# Designing a minibinder along a thioesterase strand

An arginine stands out from one strand of our target, an acyl-CoA thioesterase from Burkholderia, carrying a positive charge between a valine and a tyrosine. The starting design, a 72-residue minibinder, lays a strand of its own alongside.

Target sequence: MSFETYHGVVYPAQTDAMGHMTVQYYVAAFDQAMWHLVARLGYNPKWRDERHEGWADVRYEIDFRSELRTGDLFSVVSKVVDAGRSSLKSLHRLVGPDGTVVAELAMTSVYFHLVDRKSIPIPDTIRERVLKASGSNAE

Starting binder: GTITRYLVVDLLGNTWFMTATKDEDGRISLRLDLLSYDFDYDDDDGPDYDPEDVIIGDPNEDLSTQIEKALN

Modelled complex:
Amino acid sequence: MSFETYHGVVYPAQTDAMGHMTVQYYVAAFDQAMWHLVARLGYNPKWRDERHEGWADVRYEIDFRSELRTGDLFSVVSKVVDAGRSSLKSLHRLVGPDGTVVAELAMTSVYFHLVDRKSIPIPDTIRERVLKASGSNAE
Amino acid sequence: GTITRYLVVDLLGNTWFMTATKDEDGRISLRLDLLSYDFDYDDDDGPDYDPEDVIIGDPNEDLSTQIEKALN
């Protein structure tokens, strides 16, 4: 199951001298998308204060495929790929004009205790949504 | 293709190992691995690098800016 997790447009201030969006704004779009993805999976921001629980990014793998230019509309489509005890693997595609995938991020994130700074199991309520959204079989 | 390796520290103090790969068509890919904490998660192969080939990023810049400079 894929989610539309971000939408934007390339502004001139986000481009280099040739009018191409610079890498930092590709990365920023993916960062926005990840926050929206975990919210869609049921992460409640109040848990930071109430339970001292949050997410940490531990791996990015990014392919840059083509440029975006000033005025191009883009979106990010995200999905859950897999989950371990405390880890979440997600895939994010930056989609430009005509549905072209201009960049792709495979991300690994870890659920952790903010005070102890250690990984902890993904809560069952989130895990249920992760398993449903990933479409993973038992194999 | 070319492979360049970086150690970068983000504004939160996290240390990342970054591998930038440029293939023969000029297509760029990045891999970033968090080094500053030993989170118990999926056991992948750790980063494989030669210490002599590592470039140190500017720790006074946020991670996305360090990535941009590494690729340009």

That arginine is the target's Arg59. The binder's third strand makes backbone hydrogen bonds with the target's Val58, Tyr60, Ile62 and Phe64. A binder loop then reaches the target's Ala56, Val110 and Phe112, while the binder's helix rests against the target's Val23 and Gln24.

All structures and outcomes here are computed rather than measured, with each effect inferred by comparing predicted interfaces. Each variant is built on the current lead, the best design so far, and judged against it.

## The flanks and the paired strand

The first variant changes aspartate 42 to alanine and leucine 63 to arginine, and is predicted to bind less tightly than the starting design. The binder's Asp42 only grazes the target's Ser87, and alanine makes no lasting contact. Binder position 63 brushes the target's Tyr60 with either side chain. The binder's Tyr37 also loses a hydrogen bond to the target's Arg117, which could be the cost. The starting design stays.

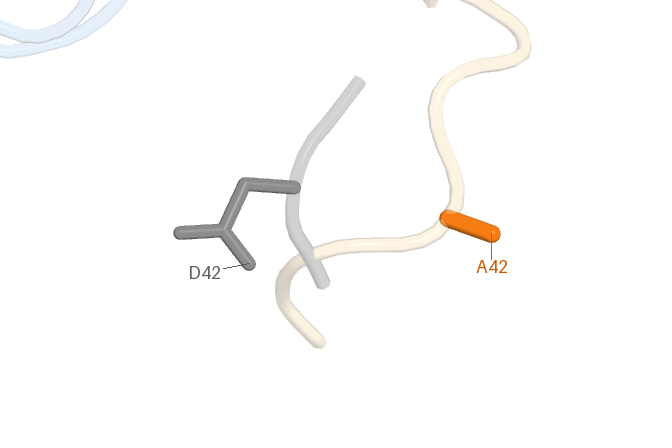
Aspartate 42 to alanine, with the old binder laid onto the new pose and no target residue near enough to draw; close-ups show old side chains in gray, new ones in orange and target residues in blue. Each close-up shows one of several predicted models, with close polar atoms joined by dashes; the description keeps to bonds found in a majority of the models.

With isoleucine 28 to arginine and serine 64 to aspartate, interaction with the target is predicted to be favoured. Arg28, on the binder's strand, keeps the backbone bond to the target's Phe64, but both it and the binder's Leu30 stop packing on that ring. Asp64, in the binder's helix, stays against the target's Gln24 and leaves Val27. These lost contacts do not explain a gain. This variant becomes the current lead.

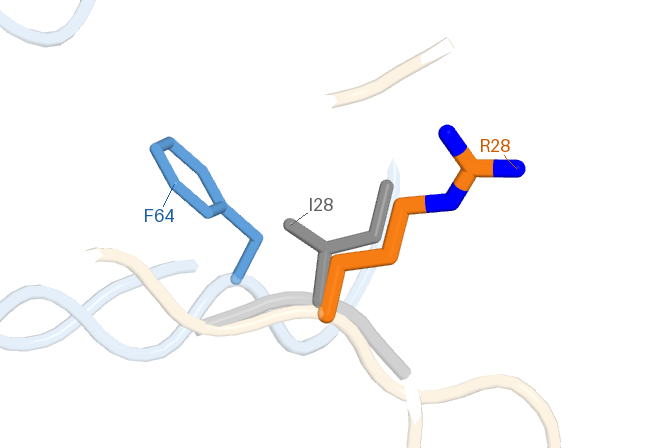
Isoleucine 28 to arginine, beside the target's Phe64.

For leucine 34 to asparagine, the prediction is improved binding. At this end of the binder's strand, both side chains pack on the target's Val58, and the backbone pairing holds. Asparagine adds a hydrogen bond to the backbone of the target's Asp57, and the binder's Tyr37 gains packing on the target's Phe112. The amide probably helps by satisfying a backbone group that leucine cannot. Asn34 is carried forward.

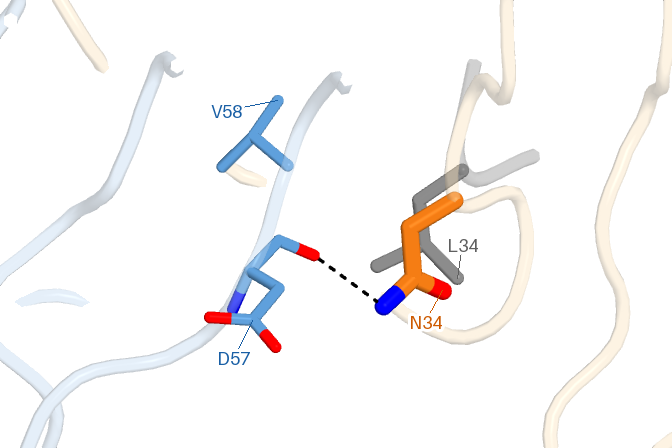
Leucine 34 to asparagine, with the target's Asp57 and Val58.

I read arginine 27 to glutamate, arginine 28 to asparagine and glutamate 68 to methionine as a predicted loss for binding. Glu27 removes a like-charge pairing with the target's Arg65, and Asn28 packs on the target's Phe64. In the binder's helix, however, Glu68 packs on the target's Thr22 and Val23 and hydrogen bonds to the backbone of Val23 and Gln24, whereas methionine only skims the surface. That loss may outweigh the rest, and the current lead stands.

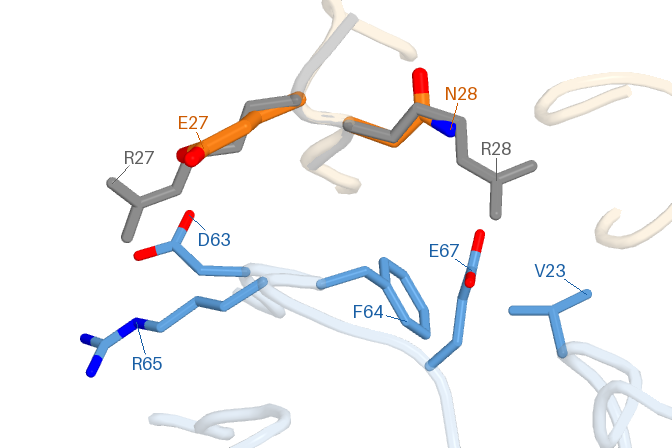
Arginine 28 to asparagine and arginine 27 to glutamate, near the target's Asp63, Phe64 and Arg65.

## The aromatic loop and the middle of the strand

Changing leucine 30 to phenylalanine, phenylalanine 39 to tyrosine and aspartate 43 to glutamate is expected to leave the binder far less able to bind. Phe30 adds packing on the target's Ile62 and Phe64, and Glu43 gives up a faint contact with the target's Lys89. The binder's Phe39 covers the target's Ala56, Val58, Val110 and Phe112, but tyrosine keeps only Val58, and the binder's Tyr41 slips off the target's Ser87 and Val110. A hydroxyl may suit this greasy patch poorly, though the blame cannot be separated.

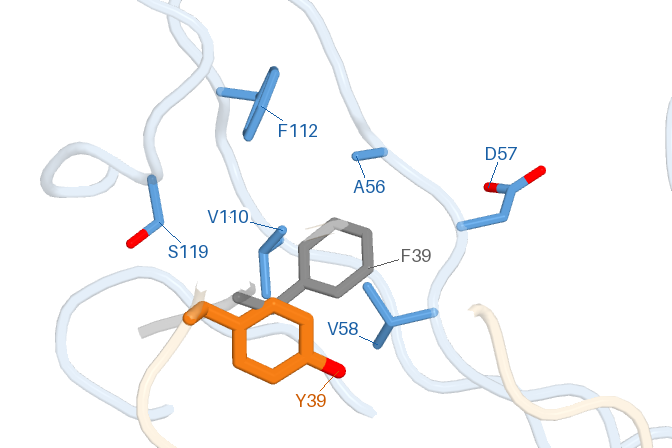
Phenylalanine 39 to tyrosine, among the target's Ala56, Val58, Val110 and Phe112.

A variant with arginine 31 to lysine, leucine 32 to tyrosine and aspartate 64 to glutamine is predicted to bind far less tightly than the current lead. The two strand positions keep their partners, the target's Arg59 and Glu61 for Lys31 and Tyr60 for Tyr32. The binder's Gln64 packs on the target's Val27 instead of Gln24, and the binder's Tyr41 leaves the target's Val110. Such modest shifts do not account for so large a drop.

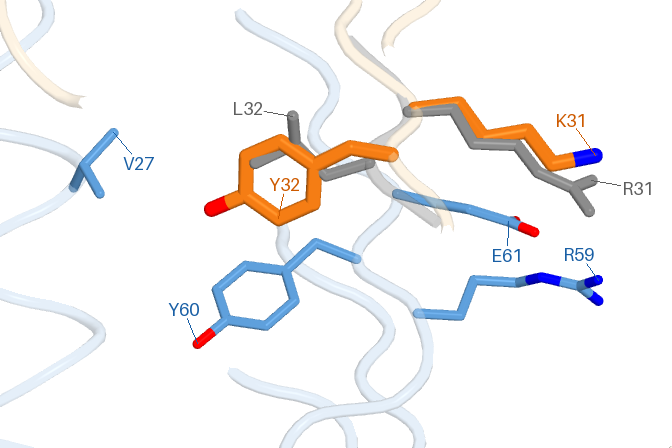
Arginine 31 to lysine and leucine 32 to tyrosine, facing the target's Arg59, Tyr60 and Glu61.

Under arginine 31 to phenylalanine and tyrosine 41 to phenylalanine, the modelled interaction is disfavoured. Phe31 removes a positive charge beside the target's Arg59 and packs only on Glu61. The binder's Tyr41 lies across the target's Val58, Ser87, Thr108 and Val110, while phenylalanine finds no stable contact. The hydroxyl may help seat the ring on this partly polar surface.

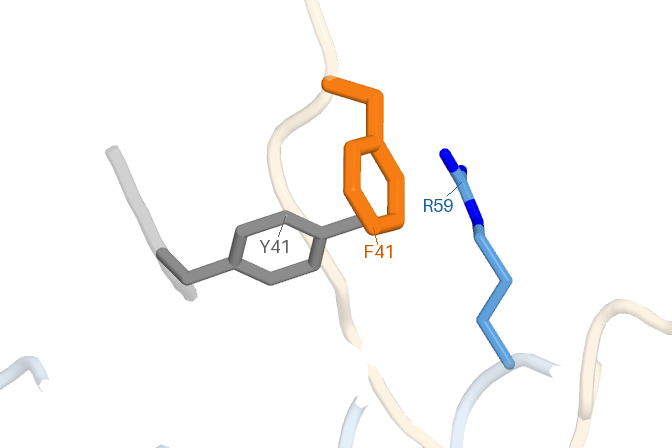
Tyrosine 41 to phenylalanine, with the old binder laid onto the new pose and the target's Arg59 drawn.

Aspartate 40 to glutamate with aspartate 44 to alanine gives essentially unaltered predicted binding. The binder's Asp40 forms a salt bridge with the target's Arg85 and backbone hydrogen bonds to Ser86 and Ser119, whereas glutamate merely brushes Ser119. Ala44 drops a salt bridge with the target's Arg59. These loop charges seem to add little, perhaps because water competes for them. The current lead is kept.

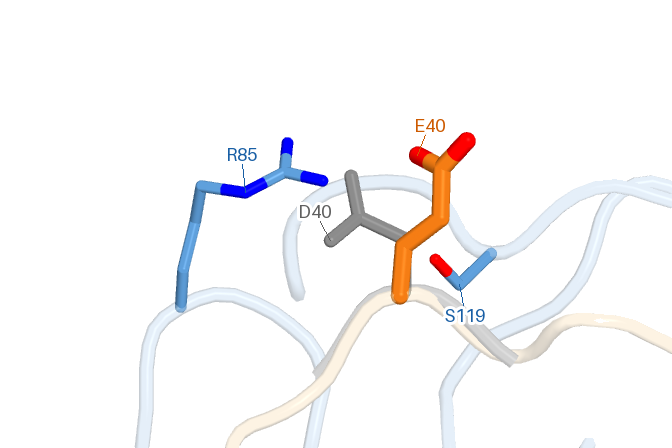
Aspartate 40 to glutamate, near the target's Arg85 and Ser119.

To my eye, phenylalanine 39 to asparagine, aspartate 42 to glutamate and leucine 71 to phenylalanine add up to a computed loss. Asn39 abandons the hydrophobic patch and just grazes the target's Ser119. Glu42 loses only faint contacts, and Phe71 packs on the target's Val23 and Phe64 as leucine does. The missing ring at binder position 39 is the likeliest cause.

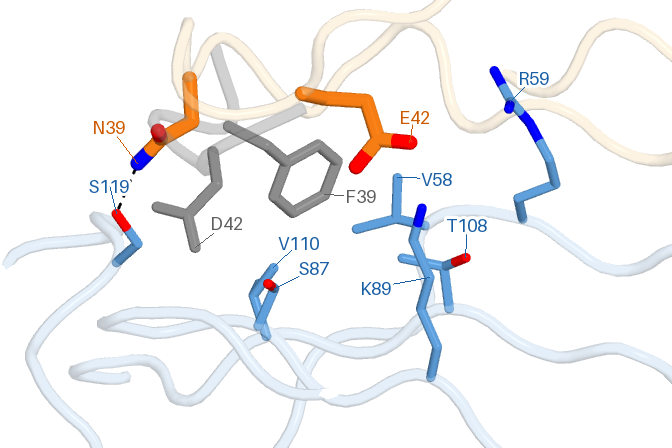
Phenylalanine 39 to asparagine and aspartate 42 to glutamate, with target residues including Val58, Ser87, Val110 and Ser119.

Aspartate 33 to glutamate with isoleucine 67 to valine is predicted to leave the design less able to bind. The binder's Asp33 forms a salt bridge with the target's Arg59, while the longer glutamate only packs against it and the binder's Asp43 takes up the bridge. Binder position 67 skims the target's Val23 either way. Aspartate's shorter reach may place the charge better.

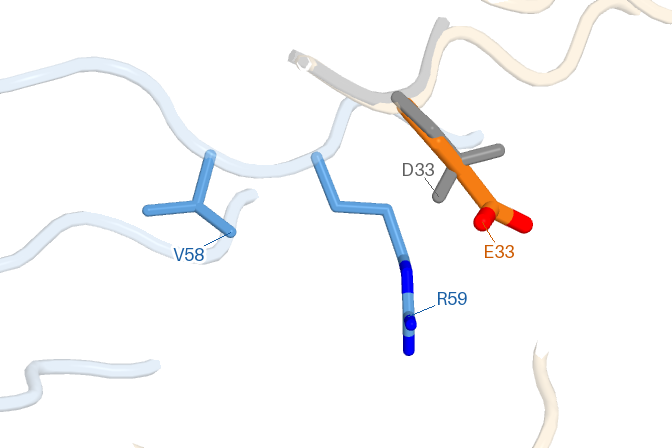
Aspartate 33 to glutamate, beside the target's Val58 and Arg59.

Taken alone, phenylalanine 39 to leucine is expected to loosen binding. Leucine still packs on the target's Val58, Val110 and Phe112 but misses Ala56, which the binder's Tyr37 picks up. The binder's Tyr41 also leaves the target's Ser87. Hydrophobicity alone seems insufficient, and the broad phenyl ring probably fills the patch better.

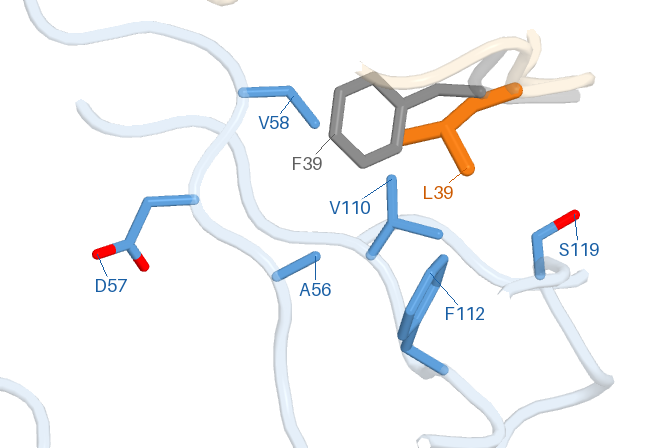
Phenylalanine 39 to leucine, against the target's Ala56, Val58, Val110 and Phe112.

## The strand's ends and their surroundings

With leucine 30 to phenylalanine and asparagine 34 to alanine, interaction is predicted to be strongly disfavoured. The binder cannot be placed reliably, so there are no new contacts to read. Alanine cannot make asparagine's side-chain bond to the target's Asp57 backbone, and Phe30 may crowd the strand pairing at the target's Ile62. Both variants containing Phe30 fare very poorly, but neither isolates it.

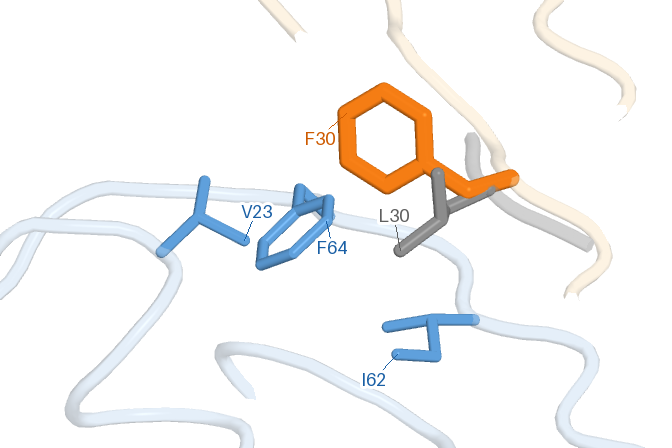
Leucine 30 to phenylalanine, with the target's Val23, Ile62 and Phe64.

The forecast for arginine 28 to tyrosine with glutamate 68 to threonine is impaired binding. Tyr28 adds packing on the target's Phe64. The shorter Thr68 keeps a hydrogen bond to the target's Gln24 backbone but loses the one to Val23, along with packing on Thr22 and Val23. Again, extra packing at binder position 28 does not appear to offset replacing Glu68.

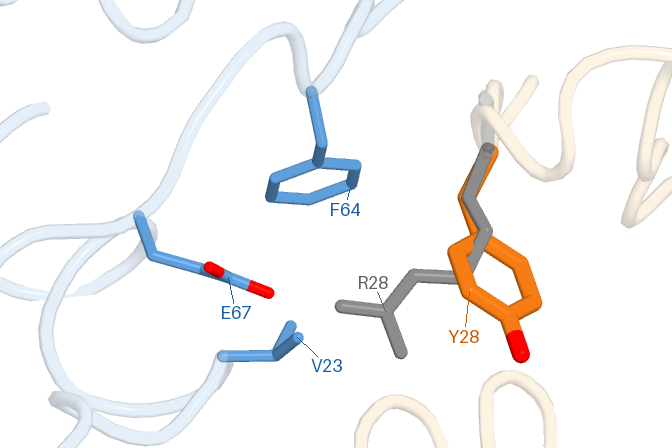
Arginine 28 to tyrosine, near the target's Val23, Phe64 and Glu67.

As I see it, aspartate 10 to tyrosine, arginine 28 back to isoleucine and serine 36 to alanine amount to a predicted gain. Binder position 10 has no lasting target contact before or after, and Ile28 keeps the backbone bond to the target's Phe64. Ala36 gains a backbone hydrogen bond to the target's Arg117. The binder's Leu11 settles on the target's Gln24 and Val27, and the binder's Leu12 on Val27, while a few contacts lapse, including the bond from the binder's Glu68 to the target's Val23. The new packing may explain the gain, but no single mutation can be credited. All three enter the current lead.

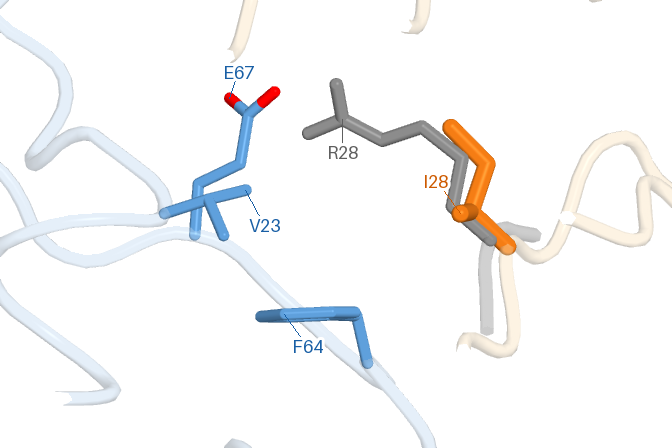
Arginine 28 to isoleucine, near the target's Val23, Phe64 and Glu67.

Serine 29 to lysine is expected to leave the binder far less able to bind. Serine hydrogen bonds to the target's Asp63, and lysine packs on it and forms a salt bridge, which looks attractive. Yet the binder's Arg31, Phe39 and Asp44 lose contacts with the target's Glu61, Ala56 and Arg59, respectively, even as some packing appears elsewhere. The long side chain may shift how the whole strand sits.

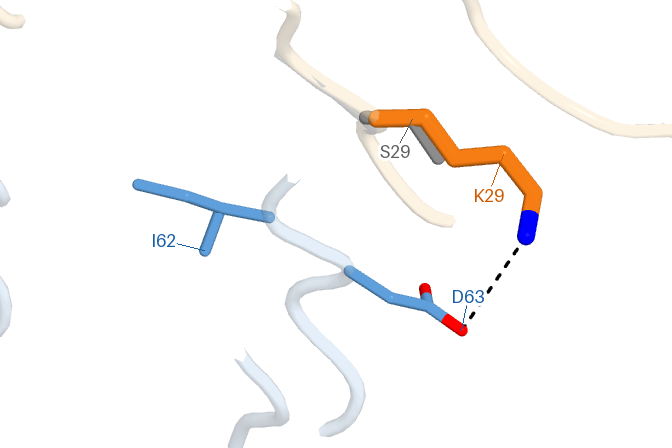
Serine 29 to lysine, opposite the target's Ile62 and Asp63.

## Around the target's helix

The variant with arginine 27 to lysine and isoleucine 67 to phenylalanine is predicted to bind less tightly than the current lead. Lys27 keeps a positive charge near the target's Arg65, and Phe67 loses isoleucine's light touch on the target's Val23. The binder's Leu11 comes off the target's Gln24, but other packing is gained, so the contacts give no clear explanation.

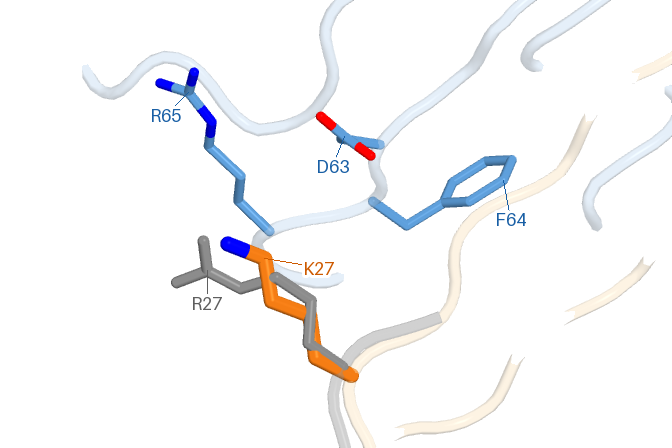
Arginine 27 to lysine, near the target's Asp63, Phe64 and Arg65.

Under leucine 12 to histidine, the modelled interaction is essentially unaffected. Leucine, in a binder loop, packs on the target's Val27 and Asp31. Histidine packs on the target's Val27 and Ala28 and hydrogen bonds to Asp31 and the Gln24 backbone. Those bonds may only repay the cost of taking a polar ring out of water. Leu12 stays.

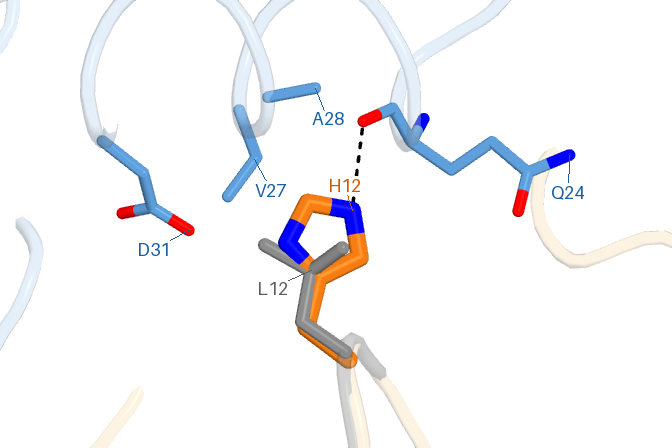
Leucine 12 to histidine, with the target's Gln24, Val27, Ala28 and Asp31.

## What this target wants

The best design overall carries Tyr10, Asn34, Ala36 and Asp64, with position 28 back at isoleucine. Its modelled interface is confident, and it is predicted to bind far better than the start.

Final binder: GTITRYLVVYLLGNTWFMTATKDEDGRISLRLDNLAYDFDYDDDDGPDYDPEDVIIGDPNEDLDTQIEKALN

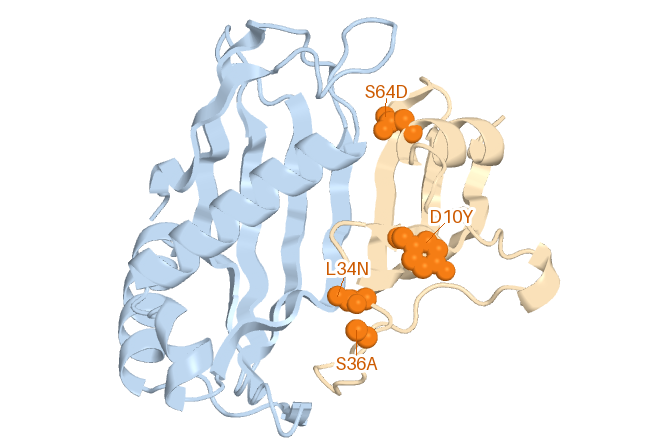
The final complex, with the target pale blue, the binder pale orange and side chains that differ from the start as orange spheres.

The predictions favour a binder strand paired through positions 28, 30, 32 and 34 with the target's Phe64, Ile62, Tyr60 and Val58. Two single mutations point to compact polar side chains on it: serine at 29, facing the target's Asp63, and asparagine at 34, reaching the target's Asp57 backbone. In the binder's loop, phenylalanine at 39 is preferred for the hydrophobic patch around the target's Val58, Val110 and Phe112.

Evidence from combined mutations is less certain, but supports keeping the binder's Leu30 and Leu32, Asp33 opposite the target's Arg59, Tyr41 beside the patch, and the acidic Asp64 and Glu68 near the target's Val23. Binder position 12 accepts leucine or histidine.

The predictions argue against lysine at binder position 29, a smaller or more polar residue at 39 and, more tentatively, phenylalanine at 30. On this surface, a new salt bridge or extra packing is no guarantee of better predicted binding, especially when the contacts around it give way.